Shaping a nanobody against streptococcal ribosomal protein L7/L12

The target was the 50S ribosomal protein L7/L12 from Streptococcus, possibly a single domain of it. The binding site was a mostly helical surface that mixed hydrophobic side chains with lysines and glutamates.

Target sequence: MLDIRIETIDTKSMTYKILRKYSALPFSQLKLRIENHDPVMVVDDLKLDELRRVRELIYELSGIGTEVTIKDSTGIITLGVLHNIISSYEGIMADIEELDALIFDEED

Starting nanobody: QLQLVESGGGLVQAGGSMRLSCAASGSFDSYFQGWHRQAPGKQRELVAAITSGGPLYDDSVKGRFTISRDNTKNTVYLQMNSLKVEDTAVYYCARAPRSPDLTIYWGQGTQVTVSS

Co-folded model of the target and the binder:
Amino acid sequence: MLDIRIETIDTKSMTYKILRKYSALPFSQLKLRIENHDPVMVVDDLKLDELRRVRELIYELSGIGTEVTIKDSTGIITLGVLHNIISSYEGIMADIEELDALIFDEED
Amino acid sequence: QLQLVESGGGLVQAGGSMRLSCAASGSFDSYFQGWHRQAPGKQRELVAAITSGGPLYDDSVKGRFTISRDNTKNTVYLQMNSLKVEDTAVYYCARAPRSPDLTIYWGQGTQVTVSS
Repeated sequence: MLDIRIETIDTKSMTYKILRKYSALPFSQLKLRIENHDPVMVVDDLKLDELRRVRELIYELSGIGTEVTIKDSTGIITLGVLHNIISSYEGIMADIEELDALIFDEED
Repeated sequence: QLQLVESGGGLVQAGGSMRLSCAASGSFDSYFQGWHRQAPGKQRELVAAITSGGPLYDDSVKGRFTISRDNTKNTVYLQMNSLKVEDTAVYYCARAPRSPDLTIYWGQGTQVTVSS
């Protein structure tokens, strides 16, 4: 599992607008978690689409100056590490598709 | 190299309007395009931004400023209406490509002066 925490609460209005695009939590719960330094989002780090959503969230928050922490089972990771995880998963999916095409190729 | 060129600043009376432009020398996939300002003796602050969810505004300018983009000209605009003396600042455009190093490209800044 991978969790996302907000480290600063500067630019609150913009930060909450962005978070509401990615989190189903109500505004009152987002506010409480930010104030308590609890995760605002937790995703399955085995699901490529969820990892891609986290990367986009971090981009948007970084653009408005909101500071975030990404944490997995090994500890705090960087956006560069997250990007490499996504790229590795994308490579595995491409290899599987190529292998499936070879296996299902009809022998005439 | 990405270069950002700002234009449209100057002197205007309170209550007036002004439009800033920020043209980019190249196109790239950006997660952020926006305007910051820095008043004398103050820190630079974000004024308006375009993100994937659309425009965002600082509360001090909401309803008075409008950010927009013309993709065919690779240009971002800031329309400033109902200008106040406290809007006096150097305005900087910024753009950030989708890159894990989070590099932000800045324009040179354009002075906006609002007189009473």

All structures and binding effects described here were computed, and none was tested by experiment. Residues are numbered sequentially along each chain, with no antibody numbering scheme. Each round edited the best design so far, called the template, and was judged against it.

In the starting model, the nanobody's CDR1 lay against target Y59 and G63. CDR2 covered target M14, K17 and I18 and hydrogen bonded to K21 and E60, while CDR3 reached from target E56 and Y59 to L79 and H83. Framework residue L46 rested on target M14 and I64.

Round 1 made the edit L56F in CDR2, where the leucine sat against target M14, K17 and I18. The result was a predicted loss of binding, and the template was kept. The variant could not be placed reliably on the target. A rigid ring may have fitted this patch less well than the smaller, branched leucine.

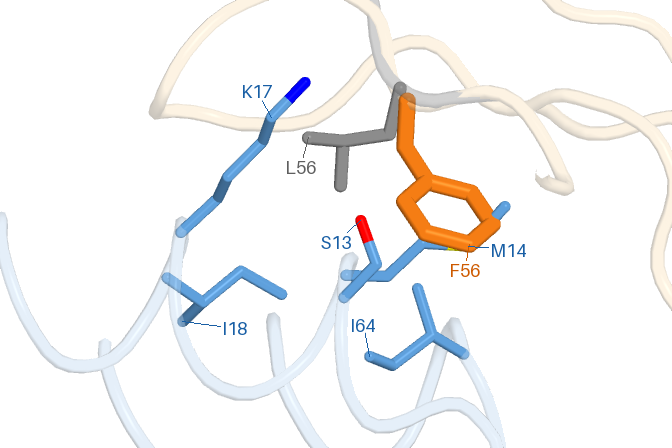
L56F overlaid on the template's pose near target M14, K17 and I18, with the old side chain gray, the new one orange and target residues blue. Here and below, any dashes link polar atoms that lie close in one sampled model; some don't hold up in repeat predictions, and the text doesn't count them.

Round 2 tried I104F in CDR3, at an isoleucine with no consistent target contact. The edit was predicted to improve binding and entered the template. F104 lay against target G63, and binder S52 gained a hydrogen bond to target E56. Glycine leaves a helix backbone exposed, and the longer, flat phenylalanine probably covered surface that isoleucine could not reach.

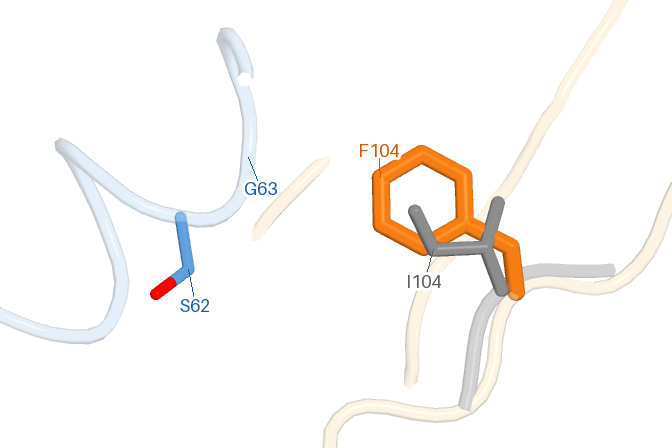
I104F beside target S62 and G63.

Round 3 introduced D58Q in CDR2, where the aspartate only grazed target K12 and M14. This variant was predicted to bind more weakly and was set aside. Q58 brushed M14 alone, and hydrogen bonds disappeared between binder S52 and target E56 and between the binder's P55 backbone and target K17. Removing a negative charge near K12 may have loosened the loop's hold.

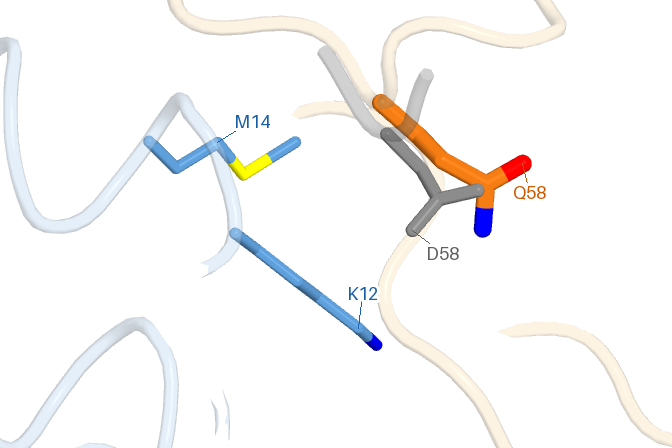
D58Q with target K12 and M14.

Round 4 combined F28G in CDR1, L56Y in CDR2 and P100S in CDR3. F28 had no lasting contact, L56 covered target M14, K17 and I18, and P100 leaned on target H83. A large loss was predicted, and none of the edits was kept. No dependable arrangement of the complex emerged. Extra bulk at 56 or more flexible loops could have been responsible, but the effects could not be separated.

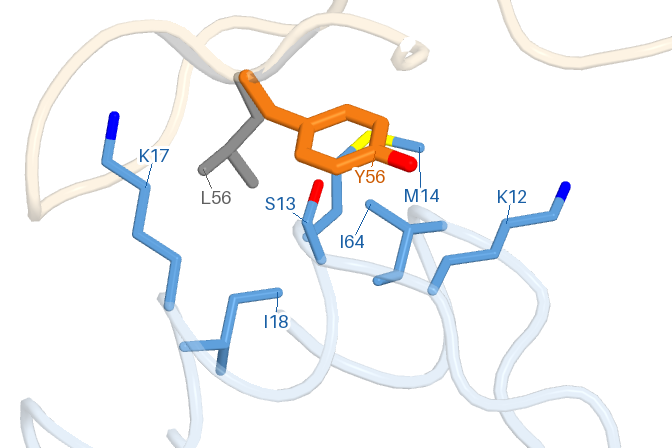
L56Y superimposed on the template's pose near target M14, K17 and I18.

Round 5 tested S99D in CDR3, where the serine's backbone hydrogen bonded to target Y59. It was computed to be strongly unfavorable, so serine stayed. The variant's position on the target was uncertain. Even a backbone contact can depend on the side chain, and aspartate may have altered the loop's shape or brought an unwelcome charge toward an acidic helix.

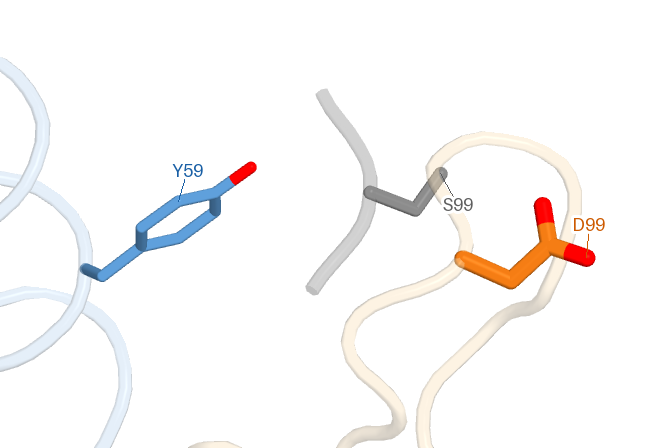
S99D laid onto the template's pose beside target Y59.

Round 6 made S52R in CDR2, replacing a serine that hydrogen bonded to target E56 and E60. The edit was predicted to impair binding severely and was dropped. The model gave no trustworthy placement. Although arginine complements glutamate in charge, it was probably too large for a spot where a short hydroxyl side chain already reached its partners.

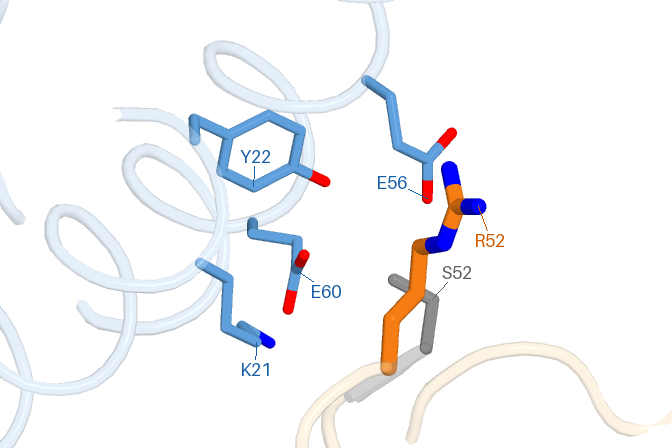
S52R overlaid on the template's pose among target K21, Y22, E56 and E60.

Round 7 tried R98Y in CDR3. The arginine formed a salt bridge with target E56 and lay against Y59. This brought a predicted gain, and Y98 joined F104 in the template. The tyrosine hydrogen bonded to E56 and pressed against both E56 and Y59. Its ring plausibly offered more than the salt bridge had, since charged groups pay a high price for shedding water.

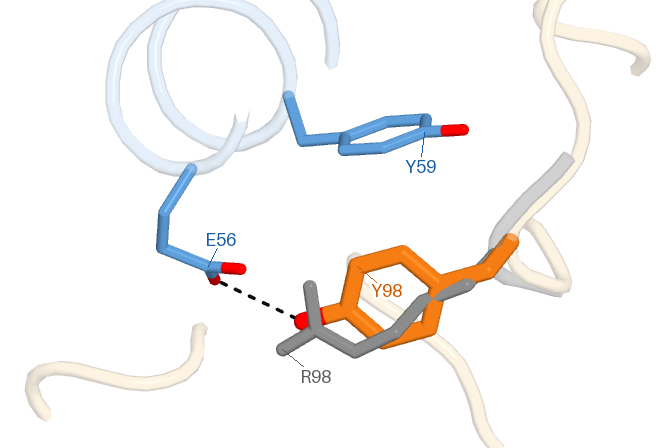
R98Y with target E56 and Y59.

Round 8 turned to CDR1 with Y31Q, at a tyrosine resting on target Y59 and G63. The variant was predicted to bind far more weakly, and Y31 was retained. Its contacts could not be assigned with confidence. Glutamine likely lacked the broad face needed to cover this stretch of helix.

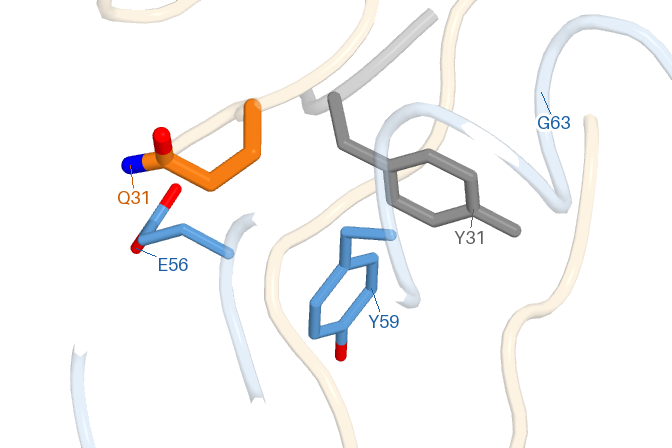
Y31Q near target E56, Y59 and G63.

Round 9 introduced Y98D, replacing the CDR3 tyrosine that hydrogen bonded to target E56 and lay against E56 and Y59. The predicted loss was large, and the template stood. No reliable complex was obtained. Aspartate removed the ring and put a negative charge near E56, and either change could have been costly.

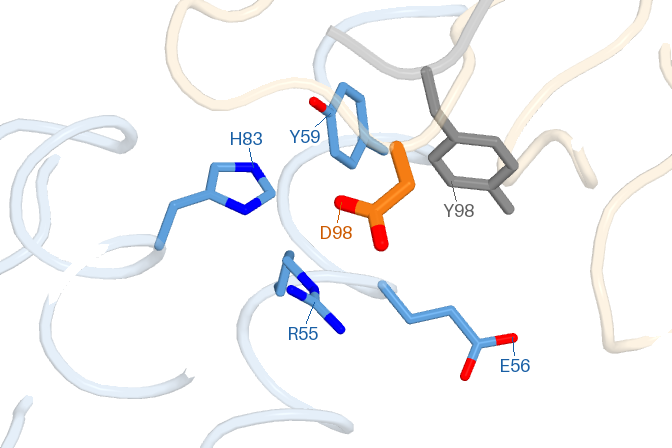
Y98D with target R55, E56, Y59 and H83.

Round 10 tested S52Y, at the CDR2 serine bonded to target E56 and E60. The edit was computed to be unfavorable and was left out. Y52 leaned on E60 but made neither hydrogen bond, presumably because its hydroxyl sat much farther from the backbone than serine's.

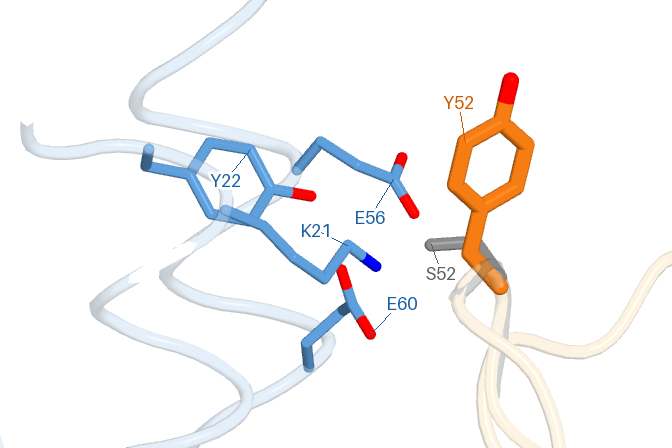
S52Y among target K21, Y22, E56 and E60.

Round 11 made Y57F in CDR2, where the tyrosine had only glancing contact with target M14. Weaker binding was predicted, so the template did not change. F57 touched M14 just as lightly, and the contacts did not explain the difference.

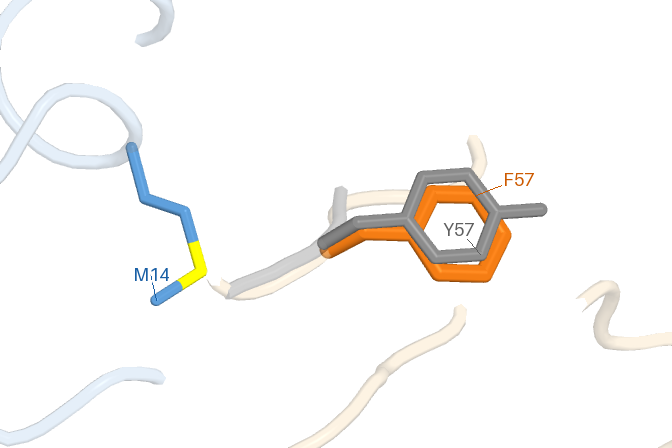
Y57F beside target M14.

Round 12 tried Y98K, exchanging the ring that met target E56 and Y59. It was predicted to impair binding greatly and was discarded. K98 formed a salt bridge with E56 and still touched Y59, but binder S52 lost its hydrogen bond to E56. As with arginine, charge pairing seemed to be worth less here than an aromatic ring.

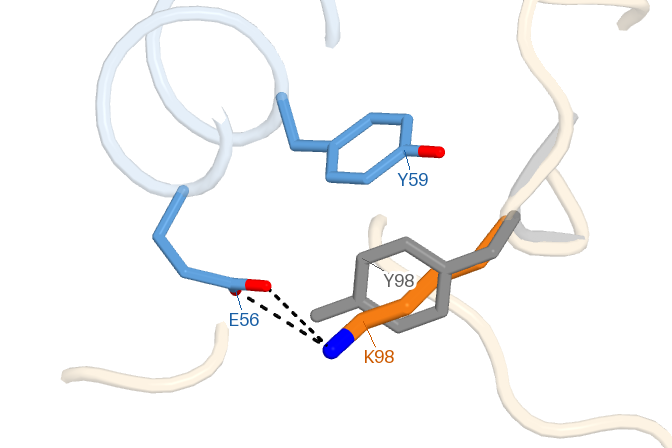
Y98K with target E56 and Y59.

Round 13 joined L56F in CDR2 with P100A and L102Y in CDR3. L56 lay on target M14, K17 and I18, P100 on target H83, and L102 among target Y59, S62 and L79. The set was computed to be highly unfavorable and was not kept. The variant had no well-defined placement. L56F had already been a predicted loss alone, and tyrosine may have crowded position 102, but each edit's share was unknown.

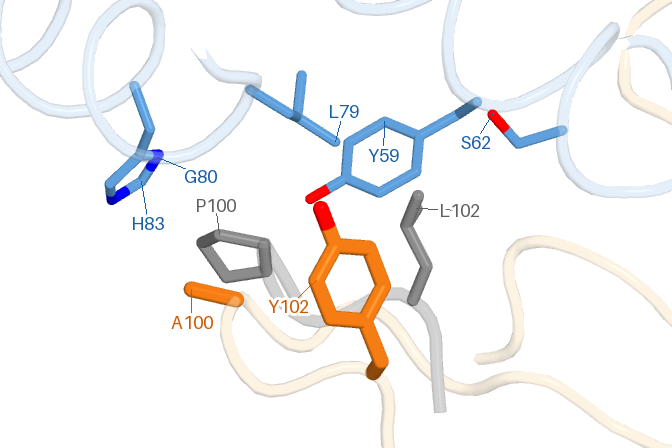
L102Y and P100A laid onto the template's pose near target Y59, S62, L79 and H83.

Round 14 combined Y31L, D58I and L102M, one in each CDR. Y31 covered target Y59 and G63, D58 skimmed target M14, and L102 met target Y59, S62 and L79. A large predicted loss left the template as it was. The model could not settle the variant on the target. Losing the ring, the charge or the leucine's branched shape might each have contributed.

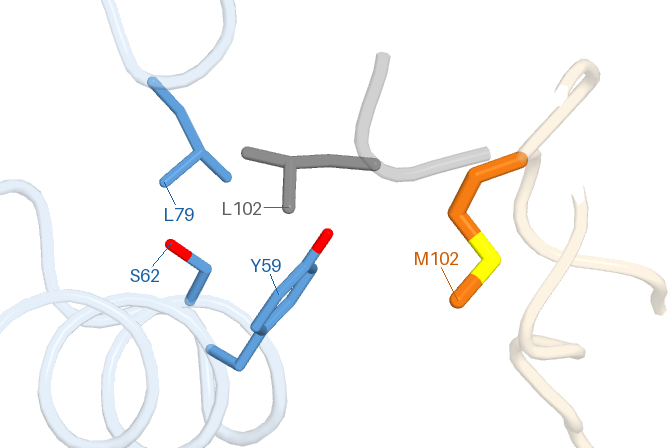
L102M superimposed on the template's pose near target Y59, S62 and L79.

Round 15 made the single edit L102V, at the CDR3 leucine nestled among target Y59, S62 and L79. The variant was predicted to bind much more weakly, so leucine remained. No credible binding geometry was found. Valine is shorter and branches closer to the backbone, so it probably fell short of the surface that leucine covered.

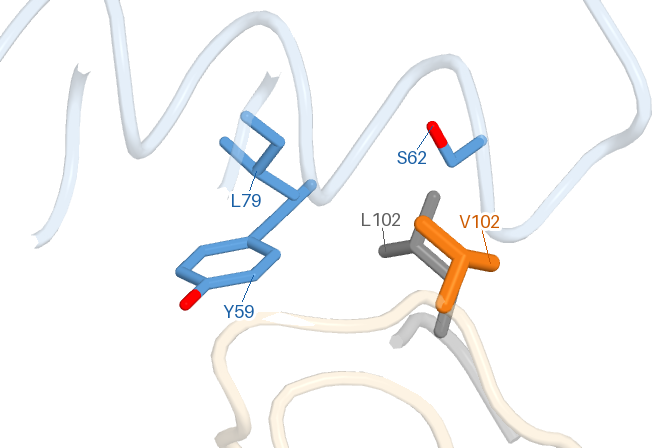
L102V with target Y59, S62 and L79.

Round 16 tested Y98H, again at the tyrosine that contacted target E56 and Y59. It was computed to be strongly unfavorable and was set aside. H98 stayed against Y59 but no longer engaged E56. Its smaller, more polar ring appeared to be a poor substitute for a six-membered one.

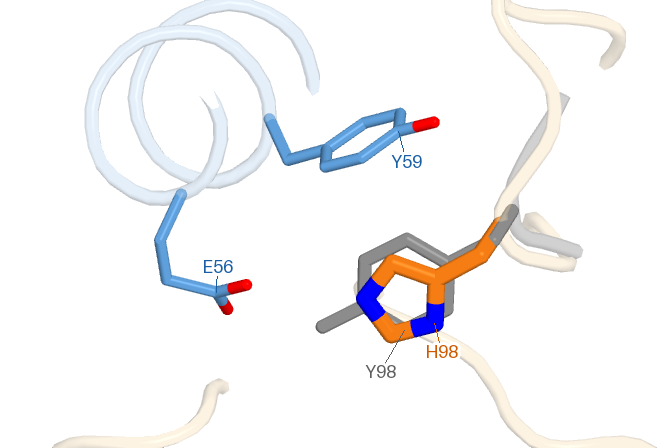
Y98H beside target E56 and Y59.

Round 17 combined G53S and Y57L in CDR2 with Y98F in CDR3. The G53 backbone hydrogen bonded to target E60, Y57 grazed target M14, and Y98 lay against target E56 and Y59, hydrogen bonding to the former. Together the edits were predicted to improve binding, and all three entered the template.

S53 kept the backbone bond and added a side-chain hydrogen bond to E60. L57 lightly touched target S13 and M14, while F98 held on to Y59 but gave up E56. Elsewhere, binder S52 gained backbone and side-chain hydrogen bonds to target K21, and framework K62 bonded to target S13. The richer polar network around CDR2 may have explained the gain, though no edit was isolated. The tyrosine hydroxyl at 98 seemed dispensable in this setting.

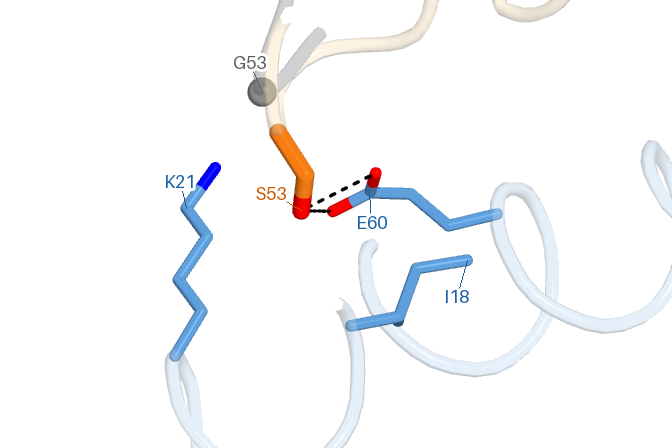
G53S with target I18, K21 and E60.

Round 18 tried T51V in CDR2, where the threonine both hydrogen bonded to target E60 and lay against it. Predicted binding was essentially unchanged, and the template kept T51. Valine preserved the packing without the bond. Binder S52 traded its side-chain bond to E60 for a backbone one and settled against target E56 and E60, which may have compensated.

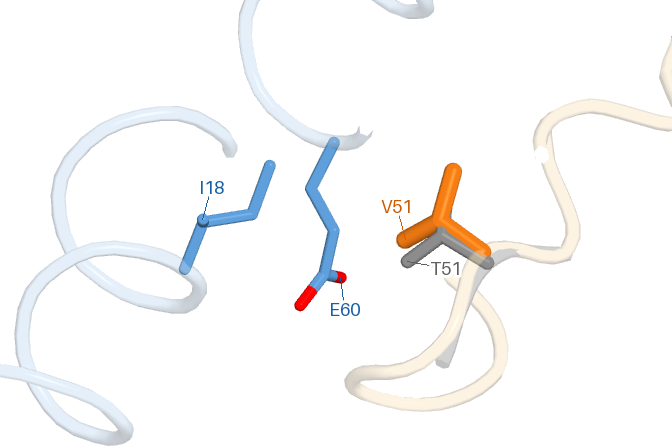
T51V near target I18 and E60.

The best design overall came from round 17 and differed from the start by G53S, Y57L, R98F and I104F. It was predicted to bind far more tightly than the starting nanobody, although confidence in its modeled interface was only moderate.

Final nanobody: QLQLVESGGGLVQAGGSMRLSCAASGSFDSYFQGWHRQAPGKQRELVAAITSSGPLLDDSVKGRFTISRDNTKNTVYLQMNSLKVEDTAVYYCARAPFSPDLTFYWGQGTQVTVSS

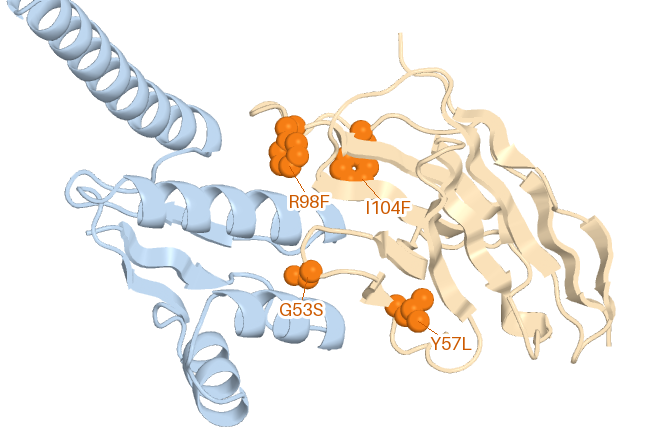
The whole final complex, with the target pale blue, the binder pale orange and the side chains that differ from the start shown as orange spheres.

For this target, the predictions favored aromatic and hydrophobic cover around target Y59 and G63. On the binder, that meant tyrosine at 31, phenylalanine at 104, phenylalanine or tyrosine at 98, and a leucine at 102 that also reached target S62 and L79. Serine was preferred to aspartate at 99, and leucine to phenylalanine at 56, against target M14, K17 and I18. Binder F32, L46 and P100 added packing, but were never varied on their own.

Around target K21, E56 and E60, the predictions favored small hydrogen-bonding side chains: serine at binder position 52 and possibly at 53, with either threonine or valine at 51. They also favored keeping binder D58, which formed a salt bridge with target K12 in the final model. They argued against bulk at 52 or 56, a shorter side chain at 102, loss of the ring at 31, and a charged residue or histidine at 98, even where a positive charge could pair with a nearby glutamate.